A histidine at the end of a helix marked the site on our target, a RES domain-containing protein from Hyphomicrobiales. Against it stood a helical minibinder of 78 residues. All the structures were computed, and every change in binding was a prediction rather than a laboratory result.

The target read: MILWRVSNYADLSGDGGLIAAGRWHEKGIPVVYCCDHPSTCLLEILVHVDIEDLPDDYQLLKIDCPDDVAVATISMDHAQFDDLDWTRREGSGLLAENSCCLIPVPSVIMPEATNFIINPRHPDANRLKIEKAIRYPFDSRLLR

The starting binder read: MISFKEFEAENKKNFTPSEVIKKFVEKFISEQNVDVSDKGSIRRARRALKDAIADNSAAQKEALFKAFPDTIIDAQGQ

Folding the sequences together gives this model.
Amino acid sequence: MILWRVSNYADLSGDGGLIAAGRWHEKGIPVVYCCDHPSTCLLEILVHVDIEDLPDDYQLLKIDCPDDVAVATISMDHAQFDDLDWTRREGSGLLAENSCCLIPVPSVIMPEATNFIINPRHPDANRLKIEKAIRYPFDSRLLR
Amino acid sequence: MISFKEFEAENKKNFTPSEVIKKFVEKFISEQNVDVSDKGSIRRARRALKDAIADNSAAQKEALFKAFPDTIIDAQGQ
């Protein structure tokens, strides 16, 4: 399975989770957020970062996930997915339980996409490989 | 949180100038309790950074403001 992430760091340490909270984790939990498509990665950035603050380019990571890594089974139709307190507690709980390496989560910005969080503490995490790390410019039509 | 001048003085022995800037912004974001899924939280932290570094040199302010969105993107929640 191929997953995609935008980061200036070509690693899967999840250290960003130590610095700030996200939708599916409380601050202090190592976690990597990924998308099932590279376009969703850009949408996630564009809704959270003001245009004047966007960098000139981004680094796109292509992550190769072996087919046999442990993947959580989660219903994507839970009515509580819009409740940030609930999603943060649920995601943090799944990361702490550490039964799976990949946890599928809904994409709010692209409902037809499936996002994933990676638990860097799971034994399978070292089997994930960054196949490519390439820098691309933001298209100028996105910056206006 | 301590000023960038104090942080720089404490860390320049062990880290490059660019590493010091990144580490300061990371610590600042952590102390602001930023939620990277909330644009309002990000905007408030950016404003707080602007106020905290108002007395720094123009070159330092430029470097710190450039590091802020990079750090948010690298920390990416959803």

That histidine was the target's His48, and in the starting model the binder's third helix lay against it and formed salt bridges with nearby Asp50 and Asp53. The second helix rested on the target's Tyr9 and Ile19, the following loop ran along Ala21, and the fourth helix and tail reached Arg5, Asn8, Ile45 and Tyr33. A script chose replacements in the binder, and each candidate was compared with the incumbent, the best design up to that point.

We began with D70L, in the fourth helix, where the aspartate only grazed the target's Asn8 and Pro55. The prediction was essentially unchanged, and the starting design stayed. Leucine settled against Pro55, but the binder's Asp74 lost a hydrogen bond to Asn8, so the two effects may have cancelled.

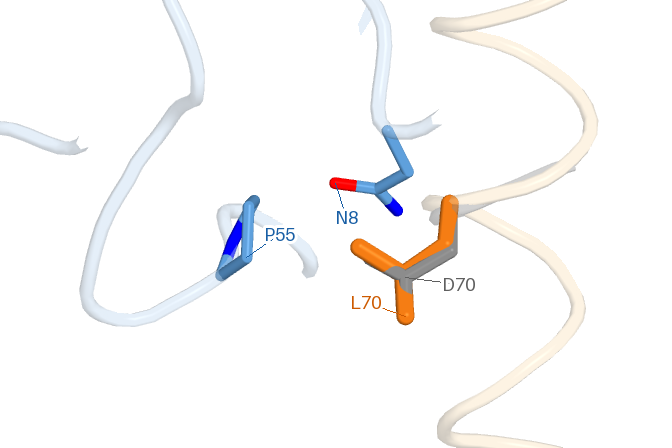
D70L beside the target's Asn8 and Pro55, with the old side chain gray, the new one orange and target residues blue. Here and below, any dashes link polar atoms that lie close in one sampled model; the description keeps to bonds found in a majority of the models.

G77V put a side chain on a tail glycine that had just brushed the target's Gly22 and Tyr33. This candidate ranked level and was not kept. Valine reached His48, and the binder's Asp74 gained a hydrogen bond to Ser7, apparently too little to matter here.

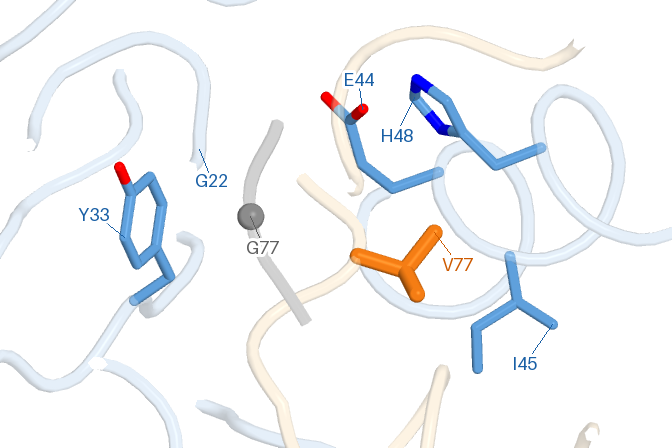
G77V among the target's Gly22, Tyr33, Glu44, Ile45 and His48.

D70N returned to the aspartate at the edge of the target's Asn8 and Pro55. It came out ahead in the prediction and became the incumbent. Asparagine made a hydrogen bond to Asn8. Since leucine had also removed the charge, to no benefit, the amide's ability to both donate and accept hydrogen bonds was the likelier explanation.

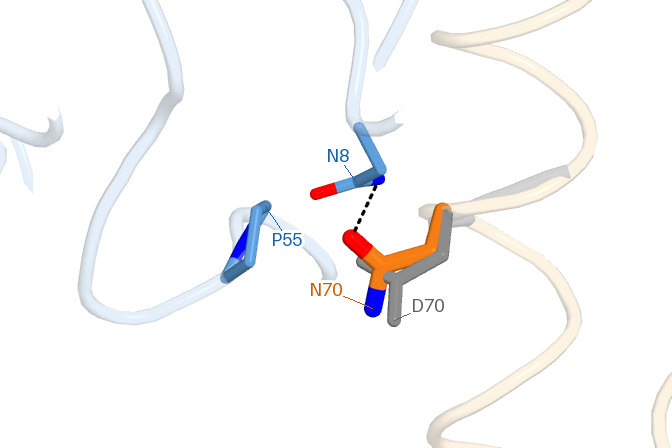
D70N with the target's Asn8 and Pro55.

In E26V+V34I, the second-helix glutamate had leaned on the target's Ile19, and the loop valine had paired backbone to backbone with Ala21. The result was a predicted loss, and the pair was dropped. Both interactions survived, but the binder's Gln78 lost its contact with Tyr33 and its hydrogen bond to Asn115. That loosening of the tail may have been the cost, though neither replacement was tested alone.

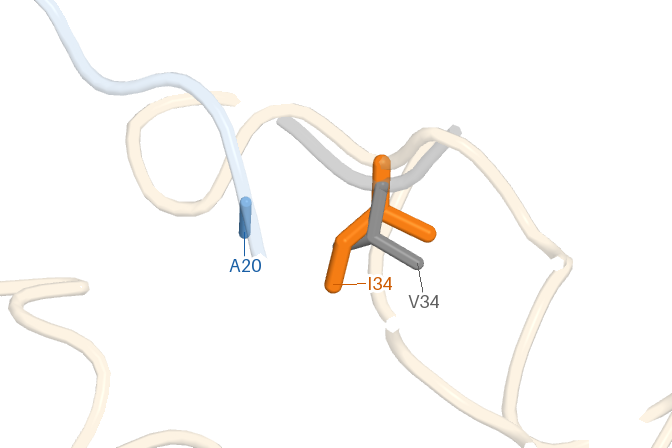
V34I near the target's Ala20.

D35Y replaced the loop aspartate that formed a salt bridge with the target's Arg88. The candidate fell far behind in the prediction. Tyrosine spread over Ala21, Gly22, Leu84 and Arg88, even hydrogen bonding to the arginine, while the binder's Ser30 lost a hydrogen bond to Lys27. The broader contact probably could not make up for the missing charge pair, and the aspartate stayed.

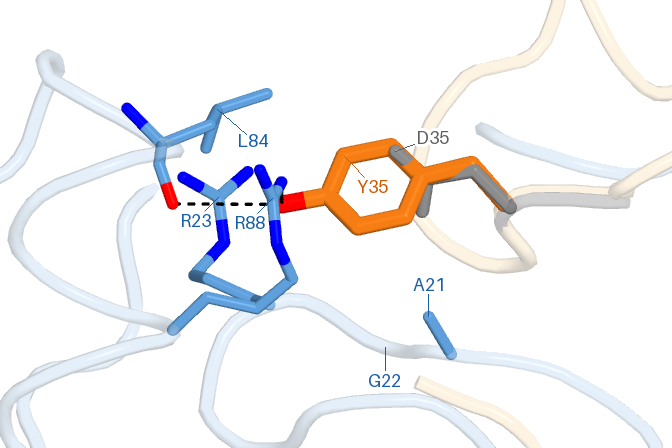
D35Y with the target's Ala21, Gly22, Arg23, Leu84 and Arg88.

P69M+Q76G changed a fourth-helix proline resting on the target's Asp53 and a tail glutamine that skimmed Arg5, Tyr33 and Glu44. Here we saw a predicted gain, and both replacements were carried forward. Methionine kept Asp53 and extended to the nonpolar Val49, while glycine lay only faintly against Tyr33. The binder's Asp74 traded its Asn8 contacts for a salt bridge with Arg5 and a hydrogen bond to Ser7, and Asn70 nestled against Asn8. The longer hydrophobic side chain or the roomier tail could have been responsible.

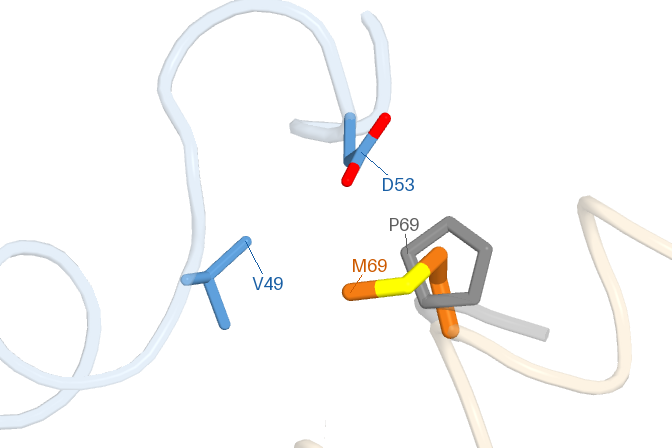
P69M with the target's Val49 and Asp53.

K39R altered a third-helix lysine that lay against the target's His48 and Asp50 and formed a salt bridge with the latter. The ranking hardly moved, so lysine remained. Arginine kept the bridge and added hydrogen bonds to the backbone of Leu46 and Val47, which suggested that the shared positive charge was what counted.

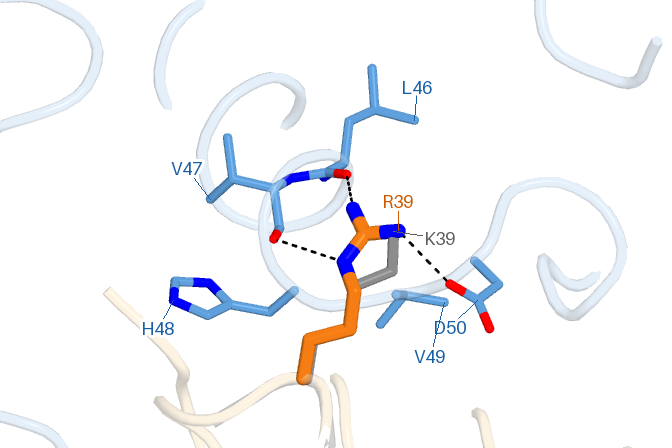
K39R along the target's Leu46 to Asp50.

With I42N+A75K, the residues replaced were a third-helix isoleucine against the target's His48 and a fourth-helix alanine against Gly16. A large predicted loss followed, and both were discarded. Asparagine found the His48 backbone and lysine stretched to Ile19, but the binder's Ser37 lost a hydrogen bond to Arg88 and Asn70 drew away from Asn8. Removing nonpolar cover from the histidine might have hurt, as might forcing a long, charged side chain into an alanine's space.

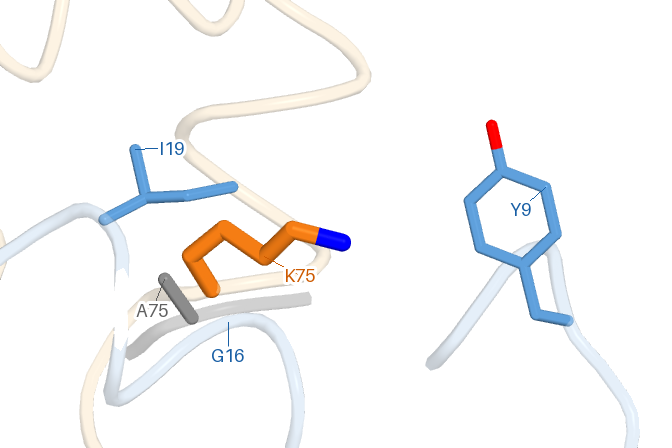
A75K with the target's Tyr9, Gly16 and Ile19.

T71V+G77V involved a fourth-helix threonine at the fringe of the target's Tyr9 and the tail glycine, now loosely beside Tyr33 and Glu44. This candidate ranked higher and took over as incumbent. Val71 lay against Tyr9, a methyl replacing the threonine's hydroxyl, and Val77 met both Ile45 and His48. The backbone of the binder's Gln78 gained a hydrogen bond to His48, Asp74 closed in on Ser7, and Asn70 gave up its Asn8 hydrogen bond while gaining contact with Tyr9. Snugger nonpolar contact was a plausible cause. G77V alone had been neutral, but on a different background, so the credit belonged to the pair.

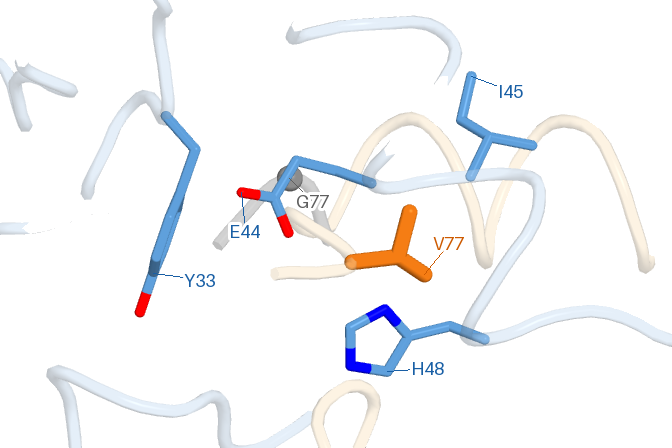
G77V with the target's Tyr33, Glu44, Ile45 and His48.

K39R+R44K combined the lysine at the target's His48 and Asp50 with a third-helix arginine that had no lasting partner on the target. The prediction was a tie, and the incumbent held. Arg39 preserved the salt bridge and Lys44 stayed clear of the interface, while the backbone hydrogen bond between the binder's Ser37 and His48 disappeared without evident cost.

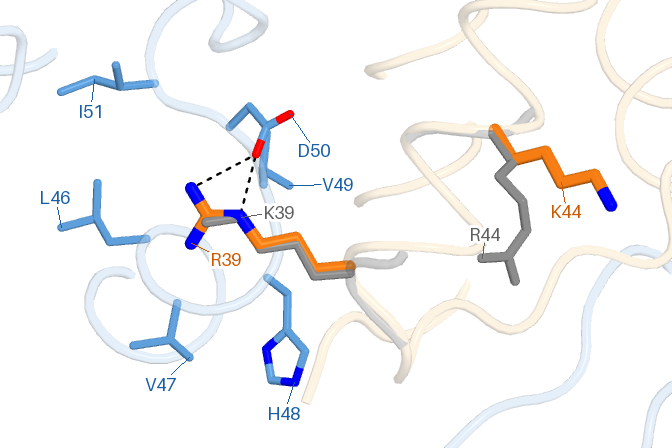
K39R+R44K, with the target's Leu46 to Ile51.

K61Q neutralized a fourth-helix lysine that stood away from the target. It brought neither predicted gain nor loss and was set aside. Glutamine found no partner either, so the charge there seemed unimportant, although the binder's Ser37 again let go of His48.

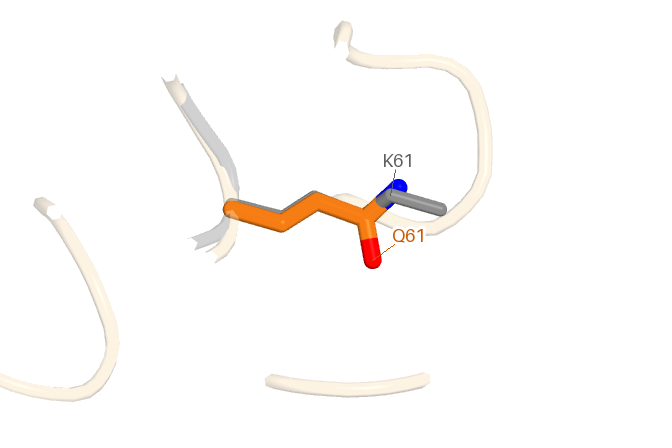
K61Q, with no target residue near enough to draw.

F24Y added a hydroxyl to a second-helix phenylalanine outside the interface. The candidate drew even with the incumbent, which stayed. Tyrosine did not engage the target, and presumably the hydroxyl had nothing to offer it.

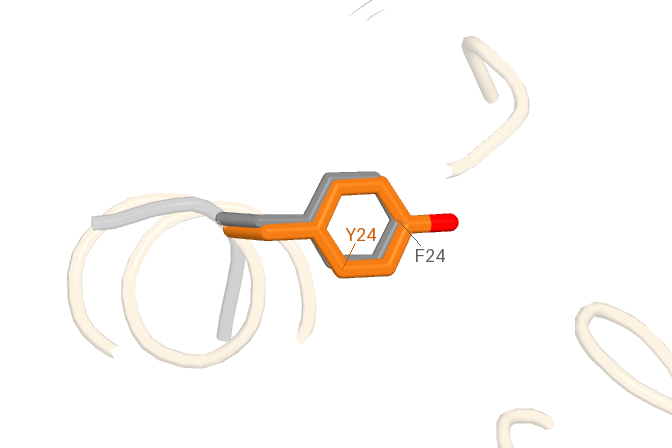
F24Y, with no target residue within drawing range.

K39R+L49F took the lysine bridging to the target's Asp50 together with a third-helix leucine that made no regular target contact. Again the rank was about the same, and nothing was adopted. Arginine added a hydrogen bond to the Val47 backbone, and phenylalanine stayed off the target. The binder's Ser30, Arg43 and Phe65 picked up contacts with Ile19, Asp50 and Asp53 respectively, while Ile73 lost Val6, shifts that apparently amounted to little.

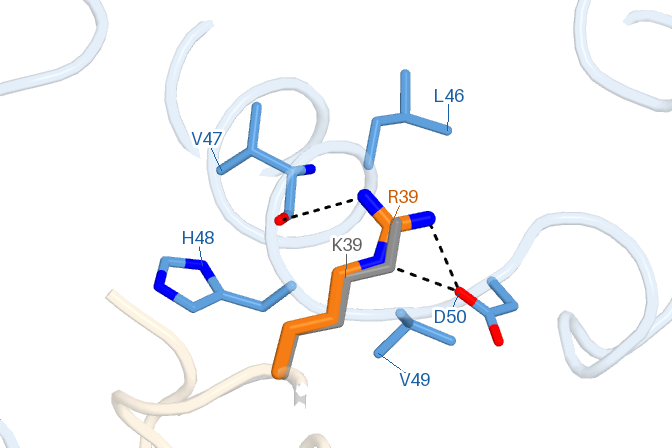
K39R beside the target's Leu46 to Asp50.

I29Y+V77L enlarged the second-helix isoleucine on the target's Ile19 and the tail valine on Ile45 and His48. It ranked far lower and was rejected. Tyrosine reached Ala20 as well as Ile19, leucine kept the valine's partners, and the binder's Asn70 regained its hydrogen bond to Asn8. However, hydrogen bonds from the binder's Asn33 to Lys27 and Ser37 to His48 were lost, as was Val71's contact with Tyr9. Extra bulk at either position may have pushed the binder out of its seat.

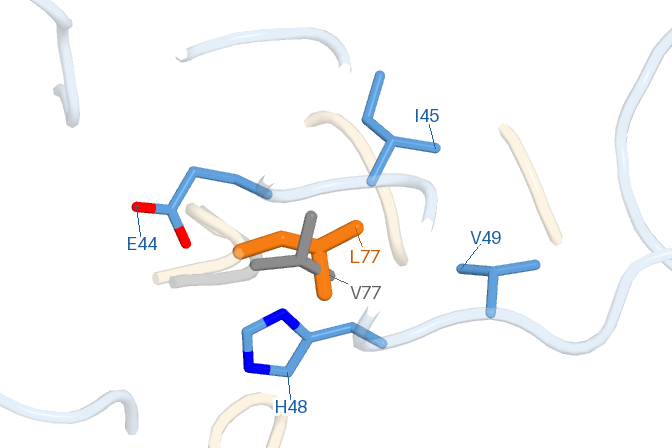
V77L with the target's Glu44, Ile45, His48 and Val49.

K39R+K61Q changed both the lysine at the target's His48 and Asp50 and the lysine distant from the interface. No real difference was predicted, leaving the incumbent in place. Arginine maintained the salt bridge and glutamine remained unengaged, much as each had done separately.

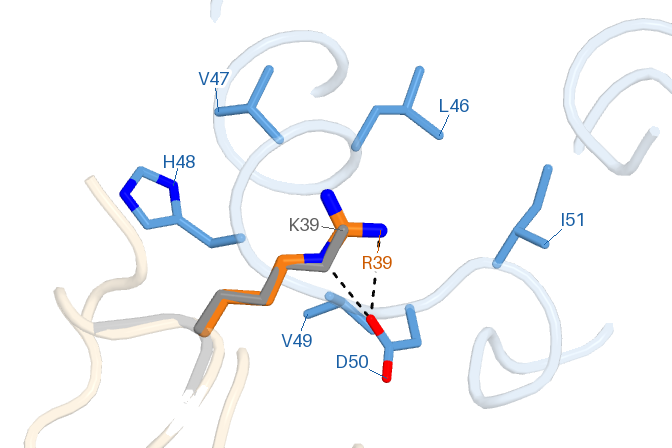
K39R facing the target's Leu46 to Ile51.

In T16S+K39R, a loop threonine with no settled target contact was changed along with the lysine paired to the target's Asp50. This one also ranked alongside the incumbent and was passed over. Serine stayed out of contact and arginine reproduced the lysine's interactions, so the target probably met much the same surface.

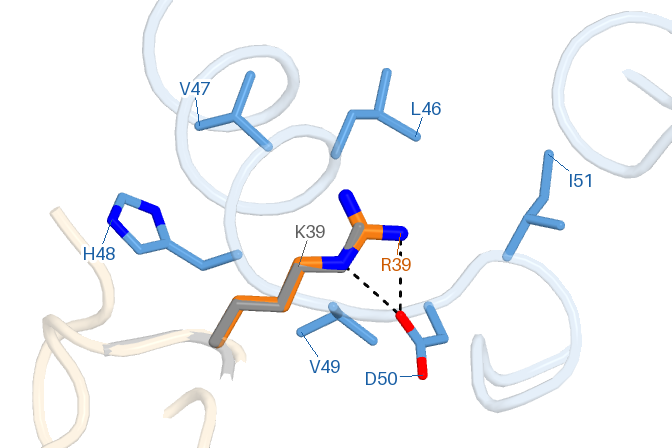
K39R next to the target's Leu46 to Ile51.

K39R+A45S joined that same lysine, against the target's His48 and Asp50, to a third-helix alanine clear of the target. The prediction stayed flat, and the incumbent stood. Serine gained no partner, and arginine's hydrogen bond to the Val47 backbone came with the loss of the one between the binder's Ser37 and His48, perhaps an even exchange.

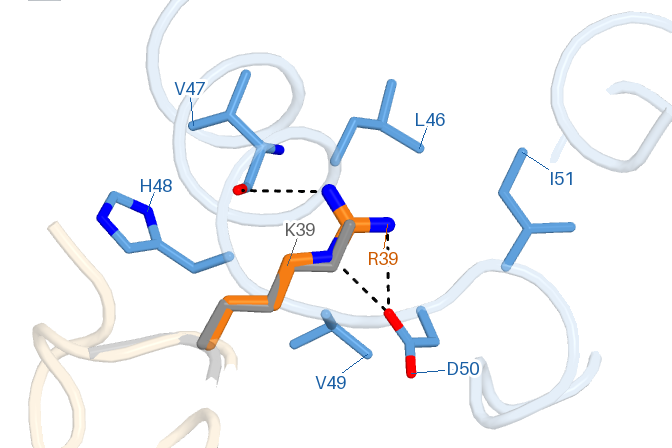
K39R with the target's stretch from Leu46 to Ile51.

K39R was also tried alone on this incumbent, where the lysine still held the target's His48 and Asp50. It came out neither ahead nor behind in the prediction and was not retained. Arginine kept the salt bridge and bonded to the Val49 backbone, while the binder's Ser37 lost its bond to His48. Its backbone partners had varied between candidates, which suggested that they were incidental.

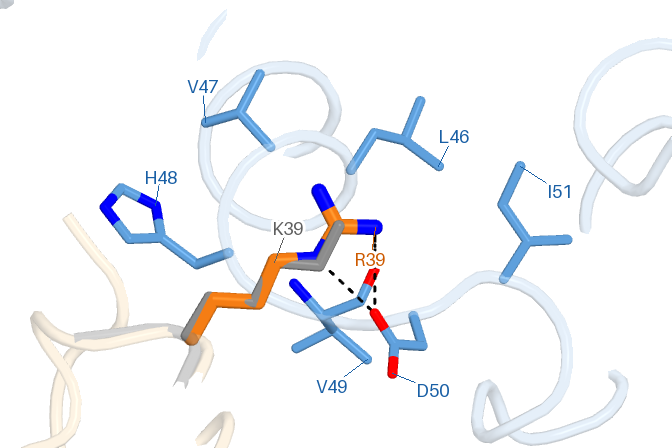
K39R alongside the target's Leu46 to Ile51.

The best design overall carried P69M+D70N+T71V+Q76G+G77V. It ranked far higher than the start, with a confidently modelled interface.

Its sequence read: MISFKEFEAENKKNFTPSEVIKKFVEKFISEQNVDVSDKGSIRRARRALKDAIADNSAAQKEALFKAFMNVIIDAGVQ

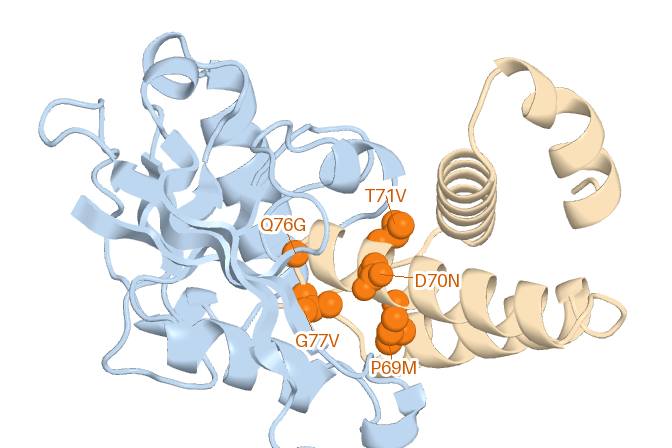
The final complex, with the target pale blue, the binder pale orange and side chains differing from the start as orange spheres.

So what did this target want? The predictions favored complementary charges: the binder's Asp35 opposite Arg88, Asp74 opposite Arg5, lysine or arginine at 39 and Arg43 opposite Asp50, and Arg46 opposite Asp53. They favored moderately sized nonpolar side chains, with the binder's Met69 at Val49 and Pro55, Val71 at Tyr9, Val77 at Ile45 and His48, Ile73 at Val6, Ile45 and Pro55, and Ile29 at Ile19. Beside the target's Asn8, a neutral amide at binder position 70 was preferred, and glycine at 76 accompanied a predicted gain. The binder's loop backbone at 34 and 36 held Ala21, and its Gln78 anchored the tail at Tyr33, Glu44 and Asn115.

Changes away from the interface offered nothing in the predictions. What they argued against was giving up the charge at binder position 35 for an aromatic ring and, on the evidence of paired replacements only, combining valine at 26 with isoleucine at 34, a polar residue at 42 with a long one at 75, or larger side chains at 29 and 77.